# Reshaping a nanobody against a Pam3 gp18-like protein

The surface this nanobody covers combines greasy strands, a short helical stretch and loops rich in polar and acidic side chains. It belongs to a cyanophage baseplate Pam3 plug gp18 domain-containing protein from Enterobacteriaceae.

Target, possibly one domain of the full protein: MIVIPLNSEPNQSLTITLDSVEHSLTIKEAGGSMVMTIVRDGKTIISNTRLLSGTLIVPYTYLEAGNFIFLTDDEEMPYYTKFDRQVLLYVSAAELEQYR

Starting nanobody: EVQLVESGGGLVQPGGSLRLSCAASGRTSLIVRMAWYRQAPGKGRELVAGILGEKSLRYADSVKGRFTISRDNAKNTLYLQMNSLRPEDTAVYYCAAEVLFFNMKSRFREEAFDYWGQGTLVTVSS

Predicted complex (target, then binder):
């Protein structure tokens, strides 16, 4: 698993190579919650999707690829003012296979 | 699987200090949360301190300000520094680990932890 570095900012974007594939991640504040957009290898996988704690972010595993998970404490919601203590993780496809 | 082995327990006088260690081995890269629990004679297990990743810390009210949890990911080791020990801190201390799983309930509840150590006894007595 890889920890995705996040700033405690209401809006941020980063580009990161994961499993030799370029990803563009955008995380924005919207209406008291956080939303995420993922572009993988130039293709939008999710757009402005609300972040939840403890759930794989890309639904149905549309790709035989890695996924993302946001972890918080006591099921608190993801929120940018708390990113210093909340964790966004990337989980490789190989790691995901270990749980199926 | 993950194996957890605690060490550092012993007999100490009130006001003293101990440092507990929990060495993790096996598939440790999937560990997302670790905690110390304790069980006094005739009581249930209770959370002492917990850590999510390296930055989200939680303490029981009874130990806040006296105990410090930390984790060294390079050594796959969880620590509990216990200061100003009291007789009521006497218990078997357990290390626990939660590994990544689908639909996780990210919380410091006993049922969320997949792996447990054998425990190390801490006795605080004159």
């Amino acid at each position: 698993m890889i920890v995705i570095p996040l700033n405690s900012e209401p809006n941020q974007s980063l580009t990161i190579t994961l499993d030799s594939v370029e990803h563009s991640l955008t995380i924005k504040e919207a209406g008291g919650s956080m939303v995420m957009t993922i572009v993988r290898d130039g293709k939008t996988i999710i757009s402005n999707t609300r972040l939840l704690s403890g759930t794989l972010i890309v639904p149905y595993t549309y790709l035989e690829a890695g996924n993302f998970i946001f972890l918080t404490d006591d099921e608190e919601m993801p929120y940018y003012t708390k990113f210093d203590r909340q964790v966004l993780l990337y989980v490789s496809a190989a790691e995901l296979e270990q749980y199926r | 699987e993950v194996q957890l082995v605690e060490s550092g327990g012993g007999l100490v006088q009130p006001g003293g200090s101990l440092r507990l260690s929990c060495a993790a081995s096996g598939r440790t890269s999937l560990i997302v949360r670790m905690a110390w629990y304790r069980q006094a004679p005739g009581k249930g297990r209770e959370l002492v301190a917990g850590i999510l990743g390296e930055k989200s810390l939680r303490y029981a009210d009874s130990v806040k300000g006296r105990f410090t949890i930390s984790r060294d990911n390079a050594k796959n080791t969880l620590y509990l520094q216990m200061n100003s020990l009291r007789p009521e801190d006497t218990a078997v201390y357990y290390c626990a680990a939660e590994v990544l799983f689908f639909n996780m309930k990210s919380r410091f509840r006993e049922e969320a932890f997949d792996y447990w150590g054998q425990g190390t006894l801490v006795t605080v007595s004159s």

Residues are numbered sequentially along each chain, with no antibody scheme. All structures and outcomes here are computed rather than measured, and they may be mistaken. Each round mutates the best design so far, the incumbent, in its binding loops (CDR1, CDR2 and CDR3).

## 1. K55->H + S56->Y + N103->L

How is K55->H + S56->Y + N103->L expected to affect binding? It likely impairs it, so the start remains the incumbent.

Originally, binder S56 rests against target R85, while binder K55 and N103 only graze the surface. The variant cannot be placed reliably on the target, so contacts cannot explain the loss.

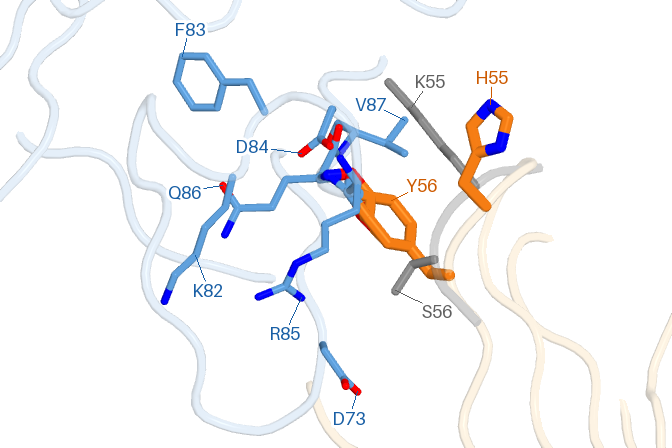
S56->Y and K55->H near target D84, R85 and Q86, with old side chains gray, new ones orange and target residues blue. Only one of the repeated predictions is pictured each time, with dashes for its possible hydrogen bonds; a bond that most other predictions lack is treated as absent in the text.

## 2. G53->I

Does G53->I reduce predicted binding? No, it increases it greatly, and the mutation is carried forward.

The CDR2 glycine has no side chain and makes no lasting contact. Isoleucine reaches target V87 and L89, probably burying hydrophobic strand surface that was going unused. Binder S106 also gains a hydrogen bond to target S53.

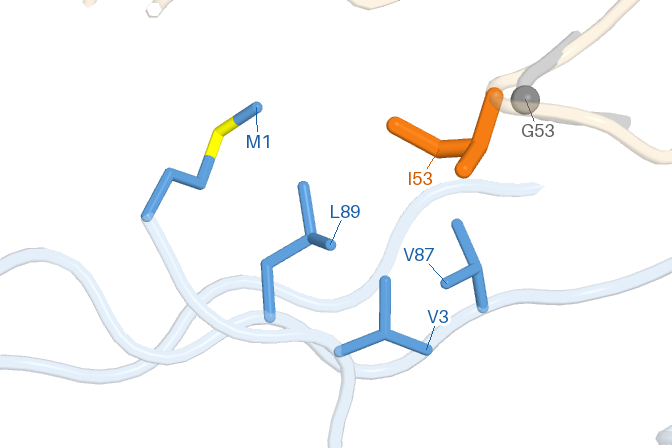
G53->I with target M1, V3, V87 and L89.

## 3. F102->P + S106->T + R107->N

Can F102->P + S106->T + R107->N be regarded as beneficial? Yes, binding is predicted to improve, and all three join the incumbent.

Threonine keeps serine's backbone hydrogen bonds to target D74 and E75, adds hydrogen bonding to E75, and nestles against target S53 and L71. Asparagine replaces arginine's salt bridge to E75 with a hydrogen bond. Proline stays on target L56 but trades L96 for Y99, and may stiffen CDR3. No single mutation can take the credit.

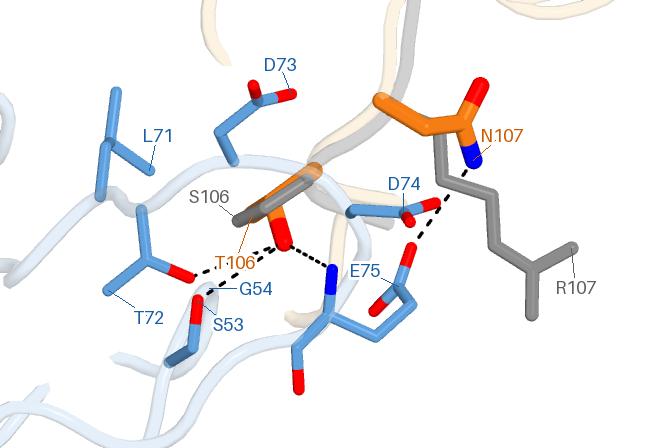
S106->T and R107->N with target S53, L71, T72, D74 and E75.

## 4. L52->I + P102->M + T106->A

Does L52->I + P102->M + T106->A lower the modelled affinity? Yes, it lowers it, and the incumbent stays.

Isoleucine keeps leucine's contacts with target L71 and V87, but methionine loses proline's hold on target L56 and Y99. Alanine, lacking a hydroxyl, retains only backbone bonding to target D74. The CDR3 changes look the likelier culprits, though neither is tested alone.

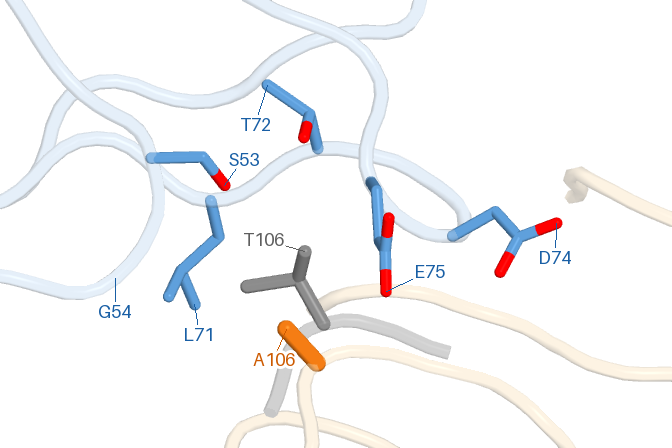
T106->A with target S53, T72, D74 and E75.

## 5. L52->Y

Is L52->Y a gain, a loss or neutral for binding? It is a large predicted loss.

Tyrosine still touches target L71 and V87 and even adds a hydrogen bond to the T72 backbone. However, binder I53 leaves target V87, and binder K55 loses target D84 and R85. The bigger ring probably displaces its CDR2 neighbours.

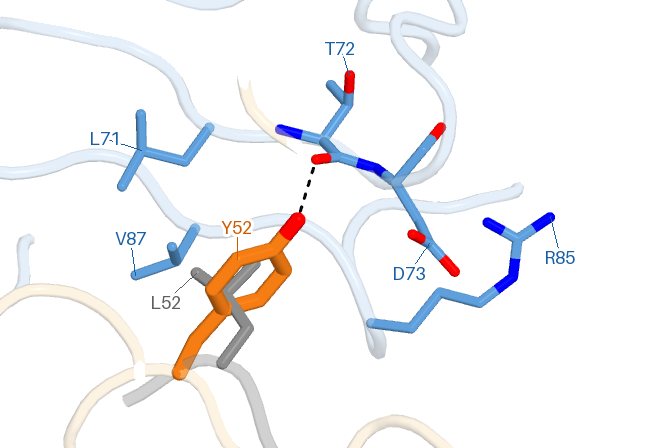
L52->Y with target L71, T72, R85 and V87.

## 6. I31->V + L57->D + T106->W

Might I31->V + L57->D + T106->W loosen the nanobody's hold? Yes, the computed hold is much weaker.

Binder position 31 stays marginal. Aspartate loses leucine's packing against target D73 and R85. Tryptophan preserves the backbone pairing with target D74 and E75 but gives up threonine's side-chain hydrogen bonds. Either loss could contribute.

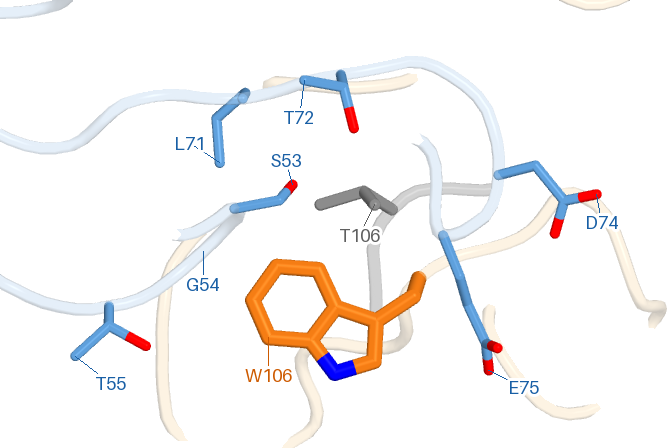
T106->W with target S53, G54, D74 and E75.

## 7. L57->E

What should we expect of L57->E against the incumbent? Binding is likely impaired.

Leucine lies against target D73 and R85, whereas glutamate finds no stable partner. A salt bridge to R85 might seem plausible, but none appears, and the acidic D73 may repel the new charge.

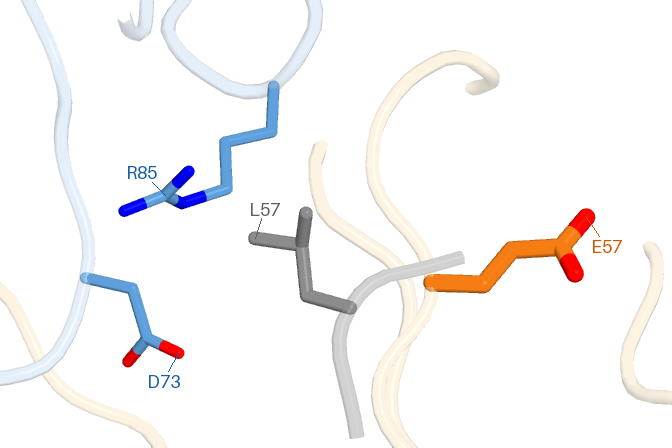
L57->E with target D73 and R85.

## 8. L57->Q

Does L57->Q reduce binding? Yes, it is predicted to.

Glutamine is uncharged, yet it also loses target D73 and R85. Repulsion therefore cannot be the whole story at this position. A better inference is that polar side chains fail to replace leucine's nonpolar packing.

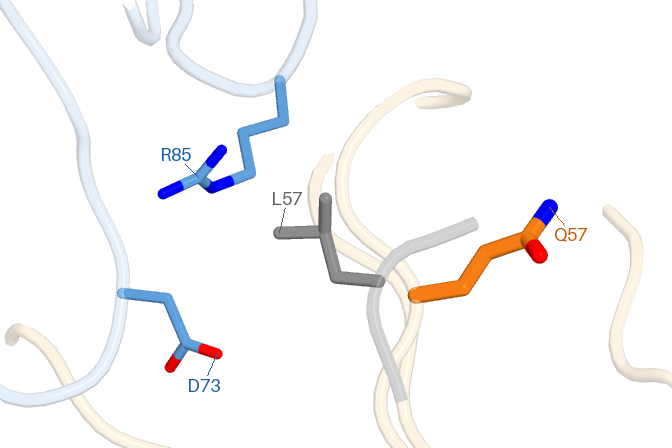
L57->Q with target D73 and R85.

## 9. L30->E + I31->M + I53->E

Does L30->E + I31->M + I53->E help the nanobody engage? No, it is predicted to be strongly detrimental.

Binder E30 hydrogen-bonds to target Y99 but gives up leucine's contacts with E95 and Q98. Binder M31 makes no lasting contact, and binder E53 keeps target L89 while losing V87. A charge on that greasy patch is probably costly, though its effect is not isolated.

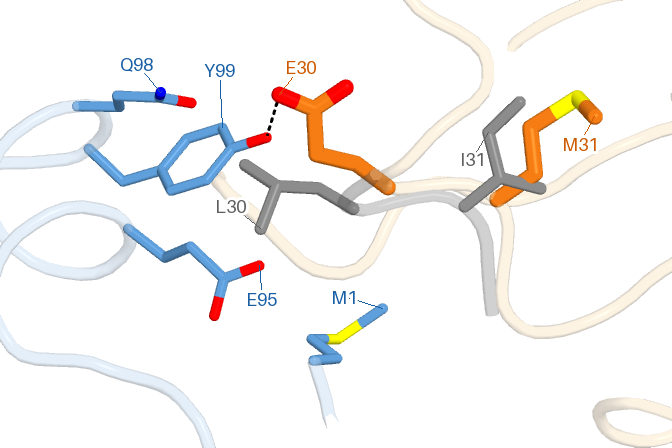
L30->E and I31->M with target M1, E95, Q98 and Y99.

## 10. I31->M + L100->V + F108->Y

Does I31->M + L100->V + F108->Y cut the expected affinity? No, it leaves it about as is, and the incumbent stays.

Methionine only brushes target M1. Valine keeps target I69 and V91 but falls short of Y99, and tyrosine sits more loosely on target D73 than phenylalanine does. New contacts, including a salt bridge from binder R33 to target D73, may compensate.

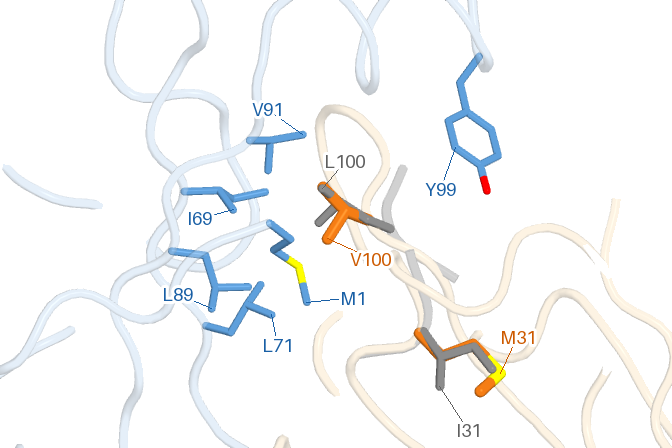
L100->V and I31->M with target M1, I69, V91 and Y99.

## 11. L30->Y + L100->K + F108->Q

Does L30->Y + L100->K + F108->Q count as a gain, a loss or neither? The prediction is a heavy loss.

No trustworthy bound arrangement emerges, so the new contacts are unknown. One suspect is lysine, which puts a charge where binder L100 meets target I69, V91 and Y99.

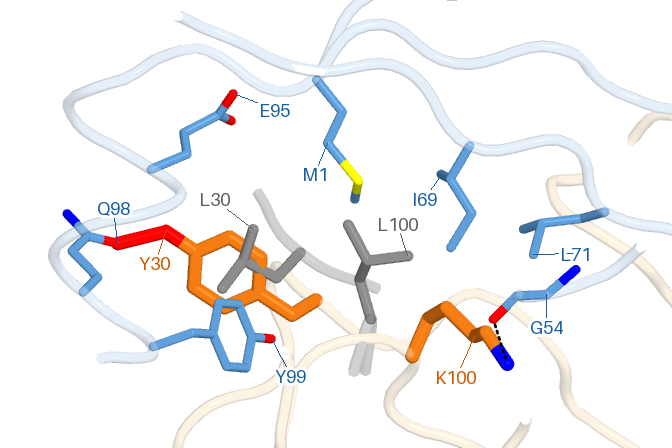
L30->Y and L100->K with target I69, E95, Q98 and Y99.

## 12. F108->A

Might F108->A weaken the grip on the target? Yes, the modelled grip is reduced.

Removing the ring ends its contact with target D73. Binder T106 also loses its backbone pairing with target D74 and E75, suggesting that phenylalanine helps position this stretch of CDR3.

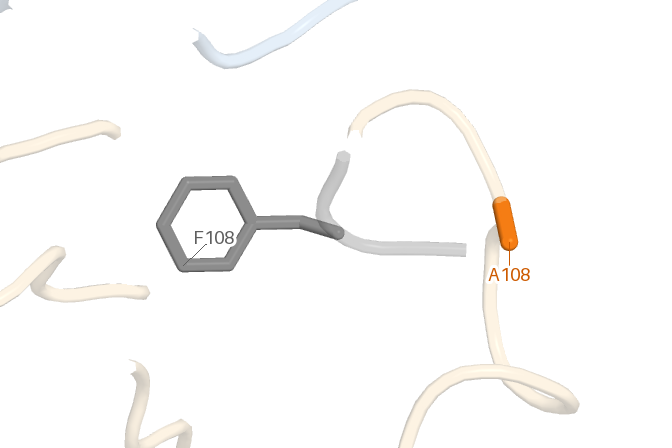
F108->A, with the old binder laid onto the new pose and no target residue close enough to draw.

## 13. R27->Y

How is R27->Y expected to compare with the incumbent? Binding is likely comparable, so arginine stays.

Both side chains merely skim target Q98. At this edge of the interface there seems to be little to gain or lose.

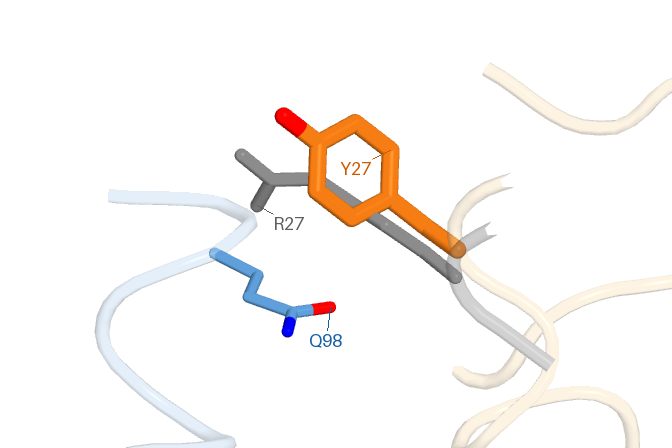
R27->Y with target Q98.

## 14. R58->K

Does R58->K reduce computed binding? No, binding holds, though the mutation is not adopted.

Lysine reproduces arginine's salt bridges to target D73 and D74. The positive charge appears to matter more than the shape of the group carrying it.

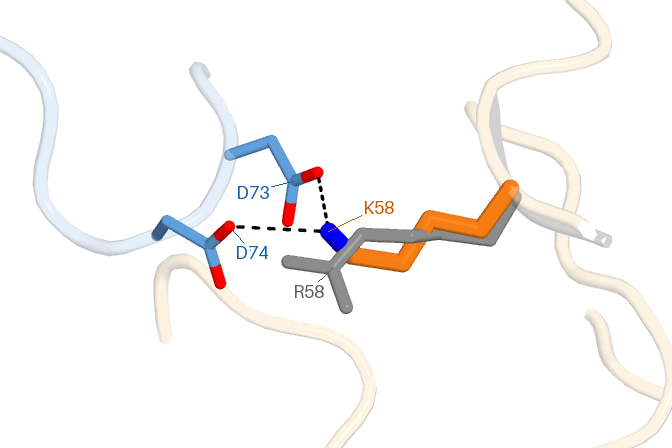
R58->K with target D73 and D74.

## 15. L30->I + L52->Y + K55->R

Can L30->I + L52->Y + K55->R be called beneficial? No, predicted binding is far worse.

Isoleucine retains only target Y99, and arginine loses lysine's contacts with target D84 and R85. Tyrosine again bonds to the target T72 backbone while binder I53 slips off target V87. Given round 5, tyrosine alone could explain the drop.

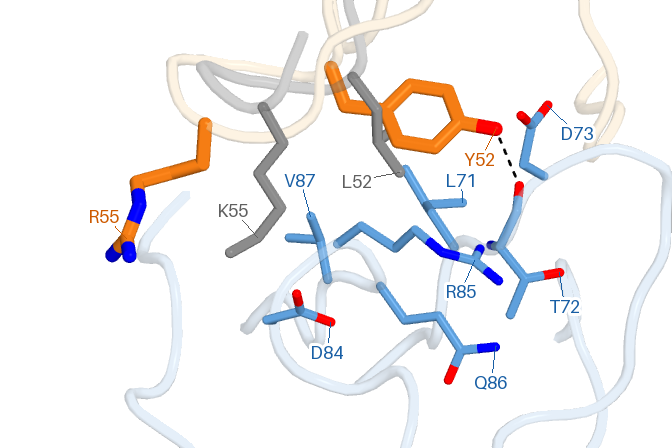
L52->Y and K55->R with target L71, T72, D84, R85 and V87.

## 16. L100->F

Does L100->F lower the predicted affinity? No, it raises it, and the variant becomes the incumbent.

Phenylalanine keeps leucine's contacts with target I69, V91 and Y99 and extends to M1, L56 and L96, while its backbone hydrogen-bonds to Y99. The ring seems to fill a hydrophobic pocket that leucine and valine only partly occupy.

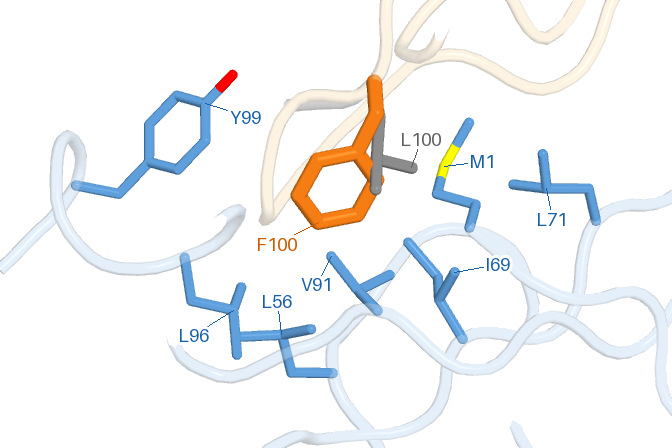
L100->F with target M1, L56, I69, V91, L96 and Y99.

## What this target wants

The best design carries G53->I + L100->F + F102->P + S106->T + R107->N. It has a confidently modelled interface and is predicted to bind far better than the start.

Final nanobody: EVQLVESGGGLVQPGGSLRLSCAASGRTSLIVRMAWYRQAPGKGRELVAGILIEKSLRYADSVKGRFTISRDNAKNTLYLQMNSLRPEDTAVYYCAAEVFFPNMKTNFREEAFDYWGQGTLVTVSS

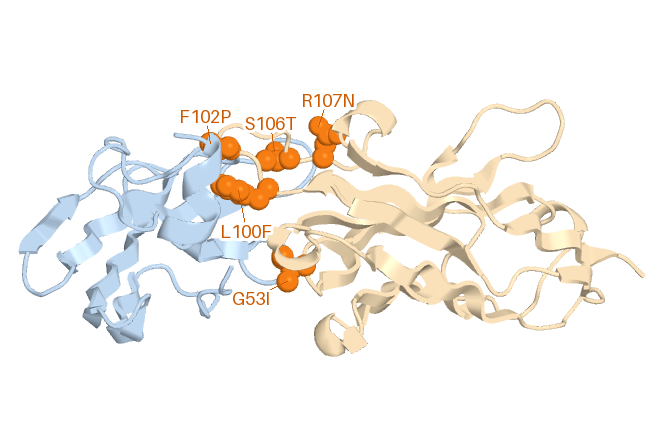
The final complex, with the target pale blue, the binder pale orange and side chains that differ from the start as orange spheres.

The predictions favor hydrophobic side chains sized to their sites. The clearest cases are binder I53 on target V87 and L89, and binder F100 between the target's strands and helix. Leucine is preferred at binder positions 52 and 57, and an aromatic ring at 108.

Along the target's acidic D73 to E75 loop, they favor a positive charge at binder position 58 and a small hydroxyl-bearing residue at 106. Binder P102, T106 and N107 are supported as a set.

They argue against tyrosine at binder position 52, polar replacements at 57 and trimming 108 to alanine. With less certainty, since those mutations come in groups, they also discourage charges at 53 and 100, and alanine or tryptophan at 106.